Engineering an antibody Fv against a BadM/Rrf2 family transcriptional regulator

The target is a BadM/Rrf2 family transcriptional regulator from Bacteroidota.

Target sequence: MFSKTCEYAIRATIYIASESSAGKRCGIRDIARKIESPEPFTAKILQRLVKADIIKSIKGNGGGFEIEKVQLKHIKLDQLVKAIDGNDLFDRCSLGLHDCSDKQPCPFHHKYKPLRENLKKTLKETSLLDLISEFNTGETFLKL

Starting Fv, with each chain numbered sequentially: VH: QVQLQESGPGLVKPSQTLSLTCSFSGFSLTSRDLDVGWIRQPSGKGLEWLAYIDYDDDKTYNPSLKSRLTISKDTSKNQVSLKITSVTAADTAVYFCARKYFFYLDYWGQGTLVTVSS VL: DIQMTQSTSSLSASVGDRVTITCRASQRIDFFLAWYQQKPGKAVKLLIYYDDYLESGVPSRFSGSGSGTDYTLTISSLQQEDFATYFCQQDYNGYTTFGQGTKLEIK

Predicted starting complex, target first:
Amino acid sequence: MFSKTCEYAIRATIYIASESSAGKRCGIRDIARKIESPEPFTAKILQRLVKADIIKSIKGNGGGFEIEKVQLKHIKLDQLVKAIDGNDLFDRCSLGLHDCSDKQPCPFHHKYKPLRENLKKTLKETSLLDLISEFNTGETFLKL
Amino acid sequence: QVQLQESGPGLVKPSQTLSLTCSFSGFSLTSRDLDVGWIRQPSGKGLEWLAYIDYDDDKTYNPSLKSRLTISKDTSKNQVSLKITSVTAADTAVYFCARKYFFYLDYWGQGTLVTVSS
Amino acid sequence: DIQMTQSTSSLSASVGDRVTITCRASQRIDFFLAWYQQKPGKAVKLLIYYDDYLESGVPSRFSGSGSGTDYTLTISSLQQEDFATYFCQQDYNGYTTFGQGTKLEIK
Repeated sequence: MFSKTCEYAIRATIYIASESSAGKRCGIRDIARKIESPEPFTAKILQRLVKADIIKSIKGNGGGFEIEKVQLKHIKLDQLVKAIDGNDLFDRCSLGLHDCSDKQPCPFHHKYKPLRENLKKTLKETSLLDLISEFNTGETFLKL
Repeated sequence: QVQLQESGPGLVKPSQTLSLTCSFSGFSLTSRDLDVGWIRQPSGKGLEWLAYIDYDDDKTYNPSLKSRLTISKDTSKNQVSLKITSVTAADTAVYFCARKYFFYLDYWGQGTLVTVSS
Repeated sequence: DIQMTQSTSSLSASVGDRVTITCRASQRIDFFLAWYQQKPGKAVKLLIYYDDYLESGVPSRFSGSGSGTDYTLTISSLQQEDFATYFCQQDYNGYTTFGQGTKLEIK
């Protein structure tokens, strides 16, 4: 489904978004602890998210990572997945064949295509704000 | 102190099954961020990864060799084992076990030579 | 399957030289690139992980760089103990592959 990198990026983004909704910035140590990832790995993920304009890095005392509150409802999950994995999730054949199409379908193509399109739709429609509403109430979790 | 040590038969005849054991100390395979795996190196050649096993008994095999490989663990003994079936001279190599921590191999054993010969 | 290519199999250099070893991936691997040092009779040693992070206890003359598909290991001032074989490794998709190795020899 998602790559390992993308899984950790989504977890980090949800945590940062939740803290940003409460007016707080996150340091790398707290992010790494929350998503159960080493600081060097977390740093690489955060650099990718900053480069993709998903999160902001604020330098200096009292700094850290944040998402502007106005962006919480505008940033969708498909933007995050694209920033980390590109189009691989959306374009790959379920059997690993190169570039399945309606003209050259793999044996599973016609059964898999509706599922892939529903996934694309869900990711495009899900904002960070949607995700953090359940996380902030304790209805969803990032770790055991 | 993290240490890994391989043990194996030294010499195996063609068509037999090669069995290797990795004994490790200084950590336990109980964390989701750790794997133990096997890598081999034929004389004068490069490194070839064979398999990983994690805390949850999830196994990953080199696709080119998957039909001949079996990795297993005994968590209470801090051991990971590898079997390679139907060996040929091409399986002659130094065999390493190593620990993988978040996508890189931070500790390796010294290696054990296995020769496949009649 | 992701292939890792170290086009130089052997490199000669003198103590004090700046040495660069290159590695190319057949596809994008992000930061899932590590460098290892191998000497005869010794355990393989991790030098660099995630492209450019230096492993604890590794001298600061070693550094990693690169992005996308092209990666380098640099030794800024070669020392006698640095003569060894160097391997790059990727783990982008959970299937580890190594470069062929670059042997660094004394000139």

Every structure and binding outcome described here is computed rather than measured.

The first design combines L:p.Tyr49Phe in the framework with L:p.Asp51Gln and L:p.Tyr53Gln in CDR-L2 (L: and H: mark the light and heavy chains; target residues have no prefix). In silico, affinity declines relative to the parent sequence, the best design so far. In the parent, L:Tyr49 rests on Pro40, L:Tyr53 covers Pro40 and Lys44, and L:Asp51 grazes Lys44. The variant cannot be placed confidently on the target. Losing aromatic packing against this helix may be the cause, but no single mutation can be blamed.

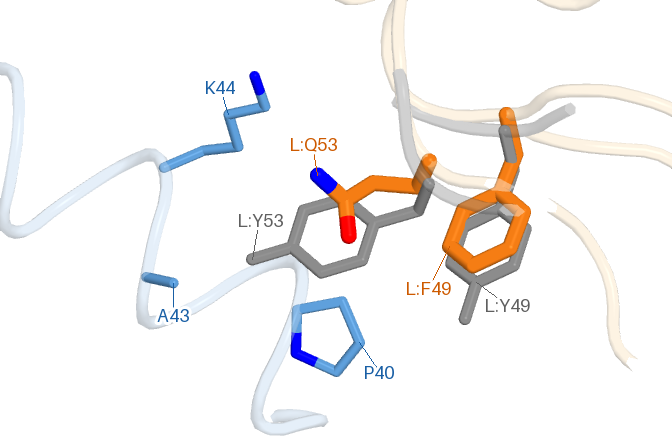
L:p.Tyr53Gln and L:p.Tyr49Phe near Pro40, Ala43 and Lys44, with old side chains gray, new ones orange and target residues blue. The close-ups each come from a single predicted structure, whose polar contacts are dashed; the text counts only contacts that most of the models share.

Combining H:p.Tyr101Phe and H:p.Phe103Tyr in CDR-H3 with L:p.Phe31Gln in CDR-L1 gives a far worse predicted binder. Originally, H:Tyr101 lies against Pro38, H:Phe103 against Lys4 and Phe41, and L:Phe31 against Phe41 and Lys44. No reliable complex emerges for the variant. Adding polar groups around the hydrophobic Phe41 is a plausible cost, though the mutations' effects cannot be separated.

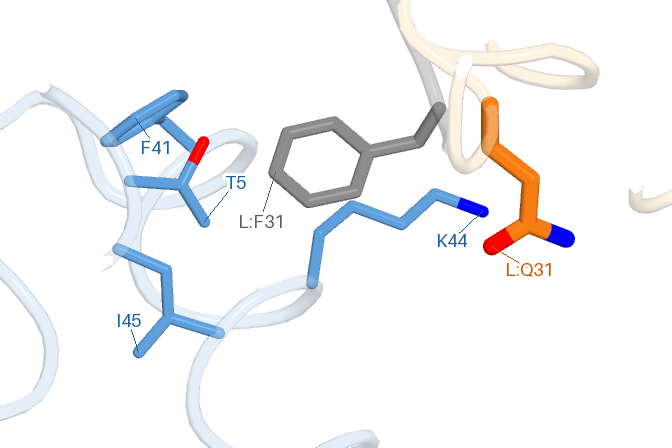
L:p.Phe31Gln overlaid on the parent's pose, with Thr5, Phe41, Lys44 and Ile45.

L:p.Asp51Glu makes essentially no difference to modelled complex formation, and the parent sequence is kept. The aspartate only brushes Lys44, and the longer glutamate finds no steady partner. With the charge preserved, there appears to be little to lose in this setting.

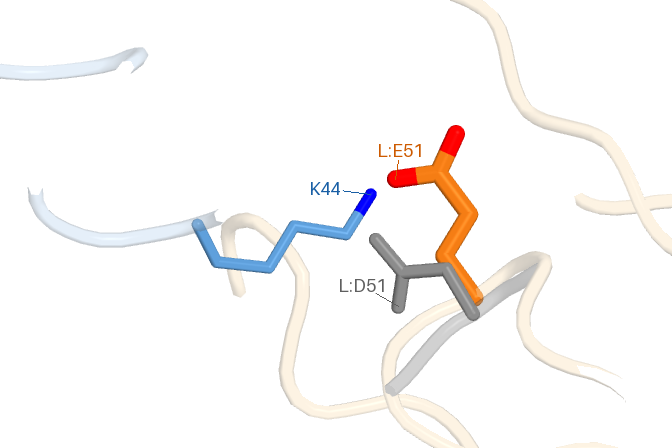
L:p.Asp51Glu beside Lys44.

With L:p.Tyr53Phe, predicted affinity for the target decreases sharply. The tyrosine packs against Pro40 and Lys44, whereas the variant has no dependable binding geometry. Phenylalanine keeps the ring and removes only the hydroxyl, which suggests that the polar tip matters, although the packing contacts do not show why.

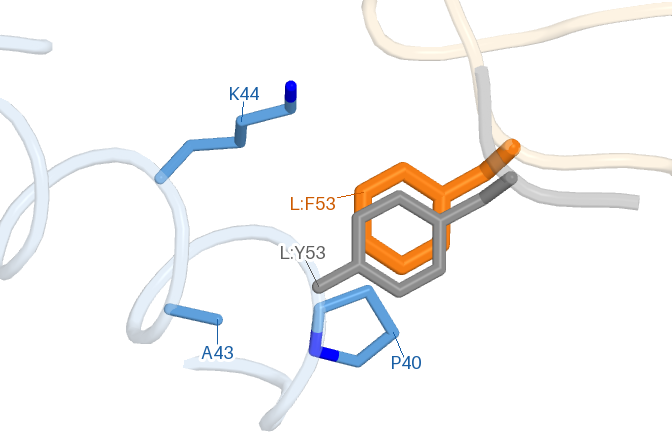
L:p.Tyr53Phe with Pro40, Ala43 and Lys44.

The binder bearing L:p.Tyr49Leu is expected to stick to the target far less well than the parent sequence. This framework tyrosine touches Pro40, and with leucine the Fv's placement becomes uncertain. A flat aromatic face suits a proline ring, and a shorter, branched side chain probably cannot reproduce that fit.

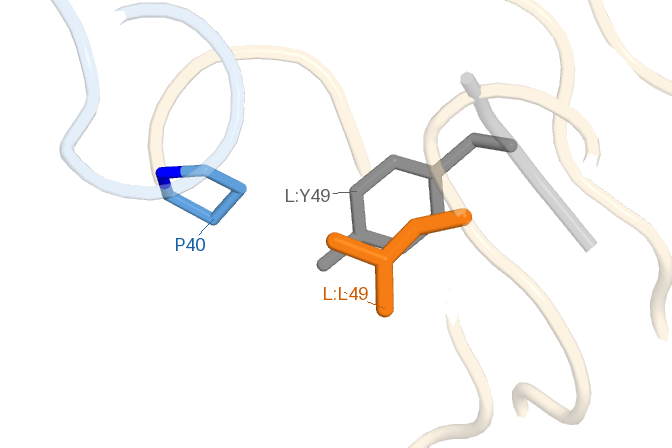
L:p.Tyr49Leu beside Pro40.

The next design carries H:p.Thr30Ser in CDR-H1, L:p.Phe32Leu in CDR-L1 and L:p.Tyr92Lys in CDR-L3. Its computed affinity improves over the parent sequence. Where L:Tyr92 only skimmed Asp85, L:Lys92 forms a salt bridge with Asp88. L:Leu32 keeps the phenylalanine's contact with Phe41 but gives up Thr5, and neither residue at H:30 engages the target steadily. A positive charge facing an acidic patch is an attractive explanation, but this design does not isolate it. All three mutations enter the parent sequence.

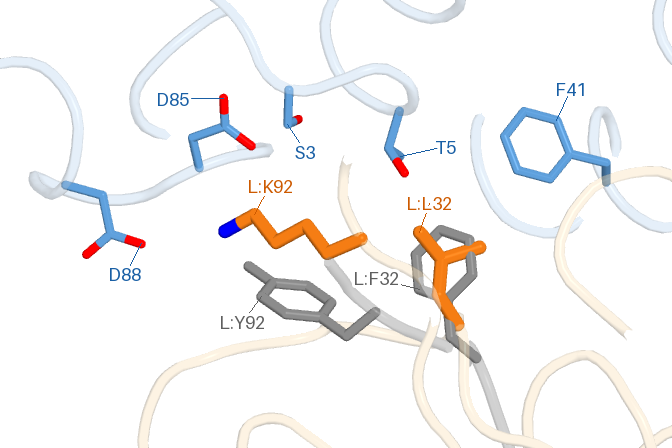
L:p.Phe32Leu and L:p.Tyr92Lys with Ser3, Thr5, Phe41, Asp85 and Asp88.

L:p.Asp91Ser, in CDR-L3, yields a worse predicted binder and is dropped. Neither side chain holds a steady target contact, yet the neighboring L:Lys92 loses its salt bridge to Asp88, and H:Phe102 loses its packing against Ser37. The aspartate may act indirectly, holding the binding loops in position.

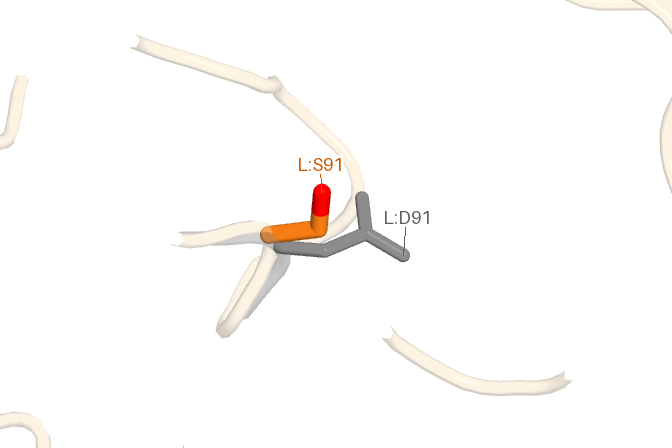
L:p.Asp91Ser, with no target residue close enough to draw.

L:p.Asp51Glu is now tried on the updated parent sequence, and the predicted consequence for complex formation is a gain. In this parent, L:Asp51 forms a salt bridge with Lys44, while the glutamate only lightly touches Lys44 and Arg48. Those contacts do not explain the improvement, though a longer acid might sit more comfortably between the basic residues. The mutation is carried forward. Because it was neutral earlier, its value evidently depends on the surrounding sequence.

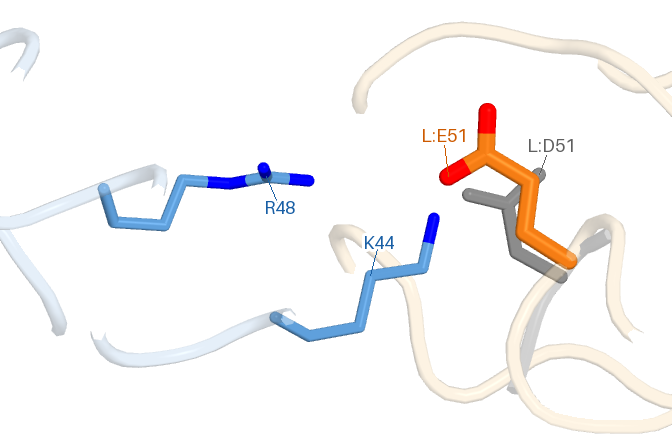
L:p.Asp51Glu with Lys44 and Arg48.

With H:p.Phe103Glu, modelled affinity falls steeply. The phenylalanine lies against Lys4 and Phe41, and the variant yields no trustworthy bound structure. Glutamate could in principle pair with Lys4, but that prospect apparently cannot offset replacing a ring with a charge beside Phe41.

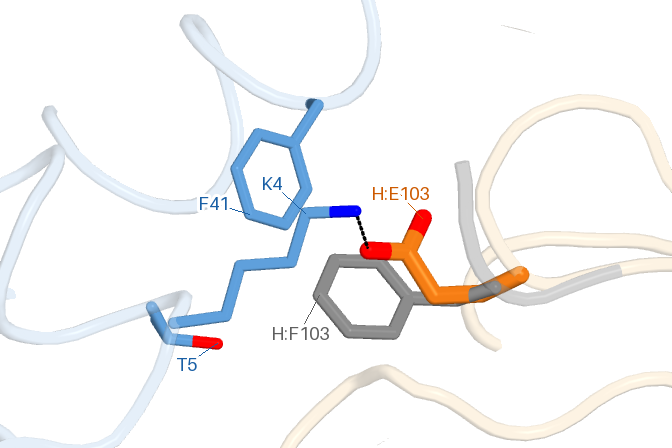
H:p.Phe103Glu with Lys4, Thr5 and Phe41.

The binder bearing H:p.Phe102Arg is predicted to hold the target less well than the parent sequence. This CDR-H3 phenylalanine nestles among Tyr8, Ser37, Pro38 and Phe41. Arginine retains Pro38 and adds a hydrogen bond to the backbone of Glu36, but loses the rest. The new polar bond seems a poor exchange for broad aromatic packing.

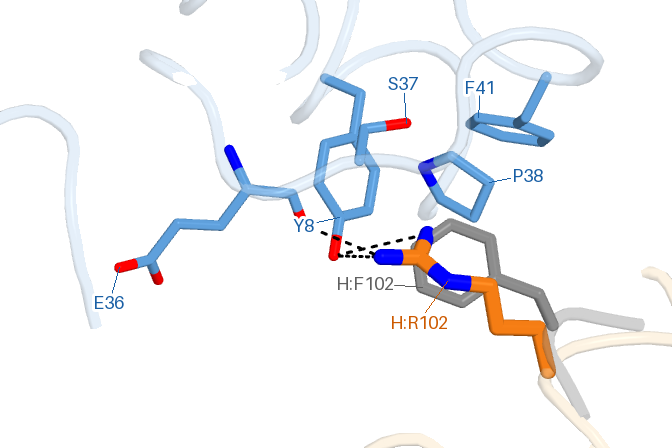
H:p.Phe102Arg with Tyr8, Glu36, Ser37, Pro38 and Phe41.

In silico, the H:p.Tyr101Glu variant's affinity declines greatly relative to the parent sequence. Tyrosine leans on Pro38 in a target loop, whereas glutamate makes no lasting contact. Elsewhere, H:Asp33 gains packing and a salt bridge with Lys4, plus a hydrogen bond to Tyr8. These additions do not rescue the design, suggesting that the ring against Pro38 is worth more.

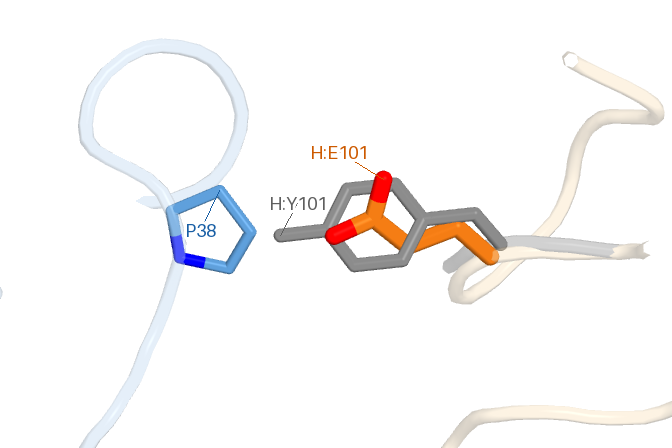
H:p.Tyr101Glu beside Pro38.

Together, H:p.Arg32Phe in CDR-H1, L:p.Arg28Tyr in CDR-L1 and L:p.Tyr50Phe in CDR-L2 make a much worse predicted binder. In the parent, H:Arg32 packs against Leu144 and hydrogen bonds to its backbone. L:Arg28 bonds to the backbone of Ile84, despite lying near the like charge of Arg48, and L:Tyr50 spans Pro40, Phe41 and Lys44. The variant's contacts cannot be assigned with confidence. Losing the arginines' hydrogen bonds or the tyrosine's hydroxyl could outweigh any relief of charge repulsion.

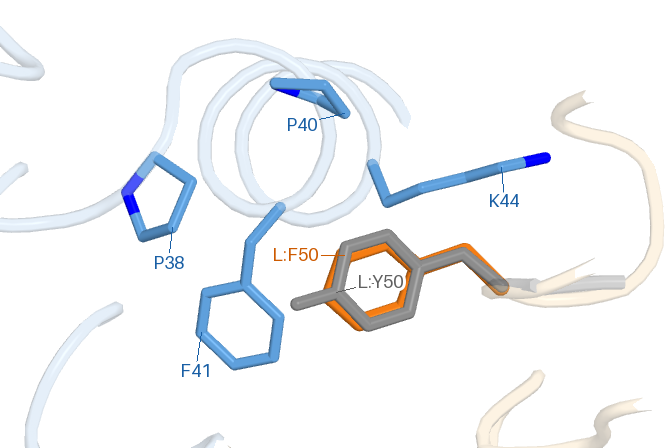
L:p.Tyr50Phe overlaid on the parent's pose, with Pro38, Pro40, Phe41 and Lys44.

L:p.Glu51Tyr brings a large loss in modelled complex formation. The glutamate sits just within reach of Lys44 and Arg48, and the tyrosine variant has no convincing docked arrangement. A bulky neutral ring may crowd this spot while removing the attraction to the basic patch.

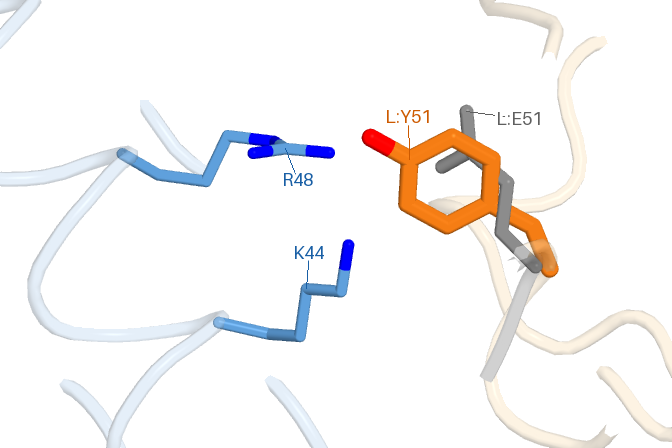
L:p.Glu51Tyr overlaid on the parent's pose, with Lys44 and Arg48.

With L:p.Tyr95Arg, in CDR-L3, predicted affinity increases. Neither tyrosine nor arginine touches the target consistently, so direct contacts offer no explanation. An effect on loop shape or overall electrostatics is possible. The arginine joins the parent sequence.

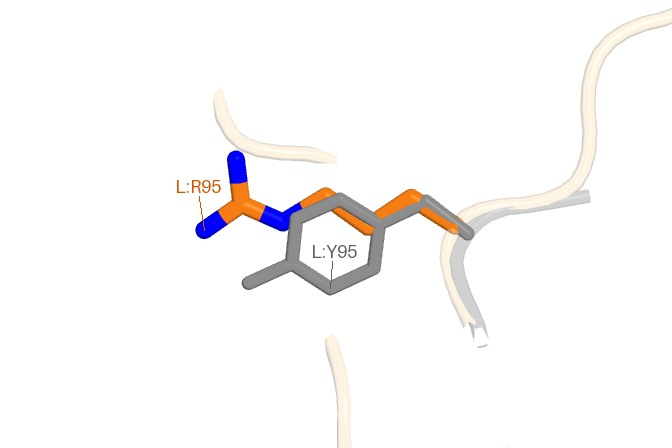
L:p.Tyr95Arg, with no target residue near enough to show.

When H:p.Phe103Glu is repeated on this new parent sequence, the binder is expected to stick far less well. The ring that met Lys4 and Phe41 is again removed, and again no reliable complex results. The apparent need for that packing persists in the changed background.

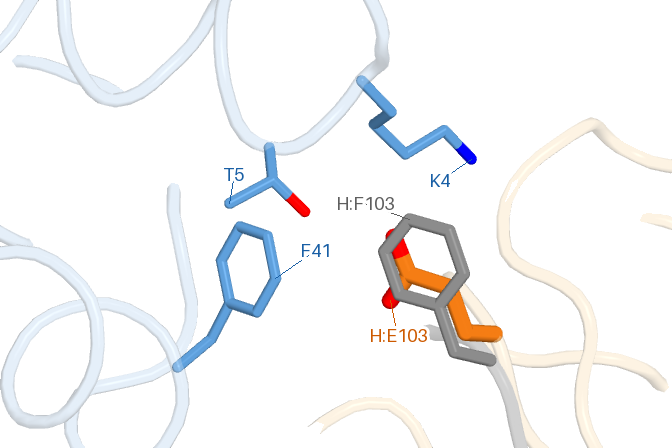
H:p.Phe103Glu in the L:Arg95 background, with Lys4, Thr5 and Phe41.

Another design joins H:p.Phe103Glu to H:p.Leu105Ile in CDR-H3 and L:p.Asp30Gly in CDR-L1. Its computed affinity drops far below that of the parent sequence. Besides the ring at H:103, it removes the acid that forms a salt bridge with Arg48, while H:Leu105 has no steady target contact to lose. The variant's binding mode is unresolved. Since H:p.Phe103Glu is so damaging alone, little can be concluded about its companions.

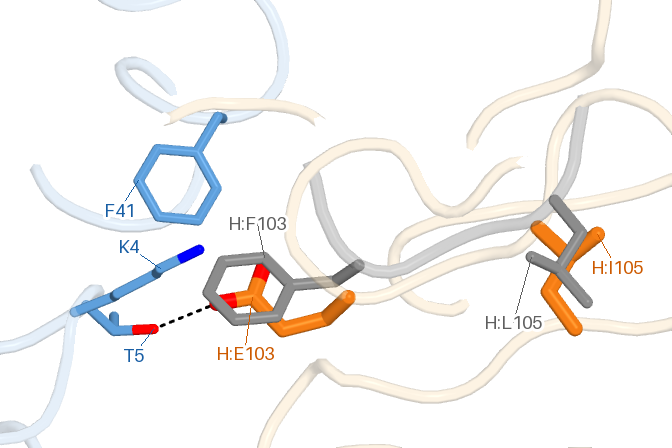
H:p.Phe103Glu and H:p.Leu105Ile with Lys4, Thr5 and Phe41.

With H:p.Asp54Asn, in CDR-H2, no appreciable change in binding is predicted. Neither the acid nor the amide engages the target steadily. H:Arg32 loses its packing against Leu144, which suggests that this contact contributes little. The parent sequence is retained.

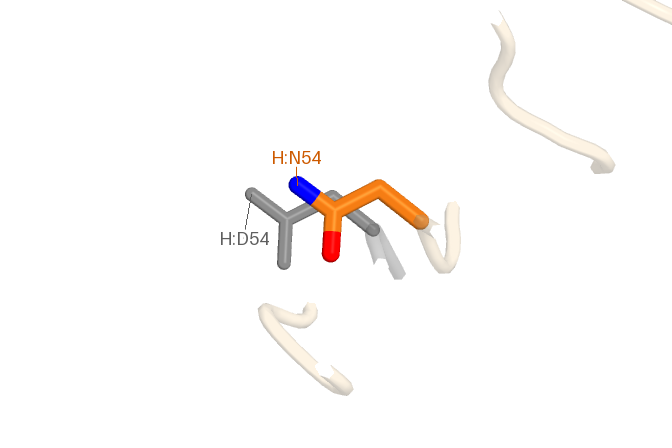
H:p.Asp54Asn, with no target residue within drawing range.

The best design overall carries H:p.Thr30Ser, L:p.Phe32Leu, L:p.Asp51Glu, L:p.Tyr92Lys and L:p.Tyr95Arg. It is predicted to bind far better than the starting Fv. Its interface is modelled with moderate confidence, and in that model L:Glu51 forms a salt bridge with Arg48.

Final sequence: VH: QVQLQESGPGLVKPSQTLSLTCSFSGFSLSSRDLDVGWIRQPSGKGLEWLAYIDYDDDKTYNPSLKSRLTISKDTSKNQVSLKITSVTAADTAVYFCARKYFFYLDYWGQGTLVTVSS VL: DIQMTQSTSSLSASVGDRVTITCRASQRIDFLLAWYQQKPGKAVKLLIYYEDYLESGVPSRFSGSGSGTDYTLTISSLQQEDFATYFCQQDKNGRTTFGQGTKLEIK

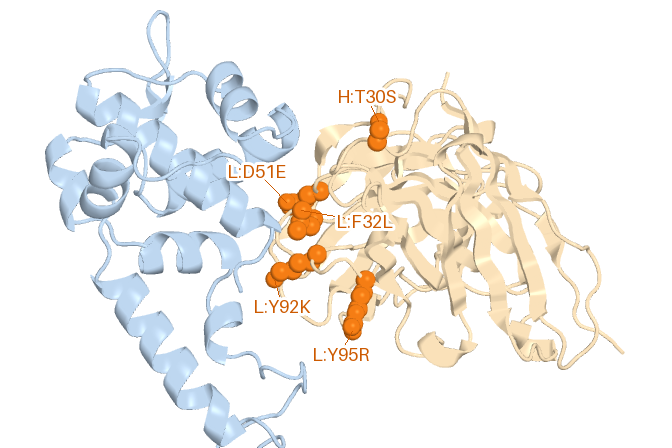
The whole final complex, with the target pale blue, the binder pale orange and side chains that differ from the start as orange spheres.

The predictions favor a binder that covers Pro38, Pro40 and Phe41 with aromatic side chains. From CDR-H3, H:Tyr101 meets Pro38, H:Phe102 fits among Tyr8, Ser37, Pro38 and Phe41, and H:Phe103 lies against Lys4 and Phe41. From the light chain, L:Phe31, L:Tyr49, L:Tyr50 and L:Tyr53 line the helix bearing Pro40, Phe41 and Lys44. Around this core, the favored design has complementary charges: L:Asp30 and L:Glu51 for Arg48, L:Asp52 for Lys44, and L:Lys92 for Asp88. L:Asp91 and L:Arg95 are also preferred over the alternatives tried, although neither makes steady contact with the target.

The predictions argue against replacing the CDR-H3 rings with charged residues, even when new polar contacts appear. They also disfavor leucine at L:49, tyrosine in place of the acid at L:51, and even the removal of the hydroxyl from L:Tyr53. The favored approach is to preserve these aromatic contacts and adjust the residues around them.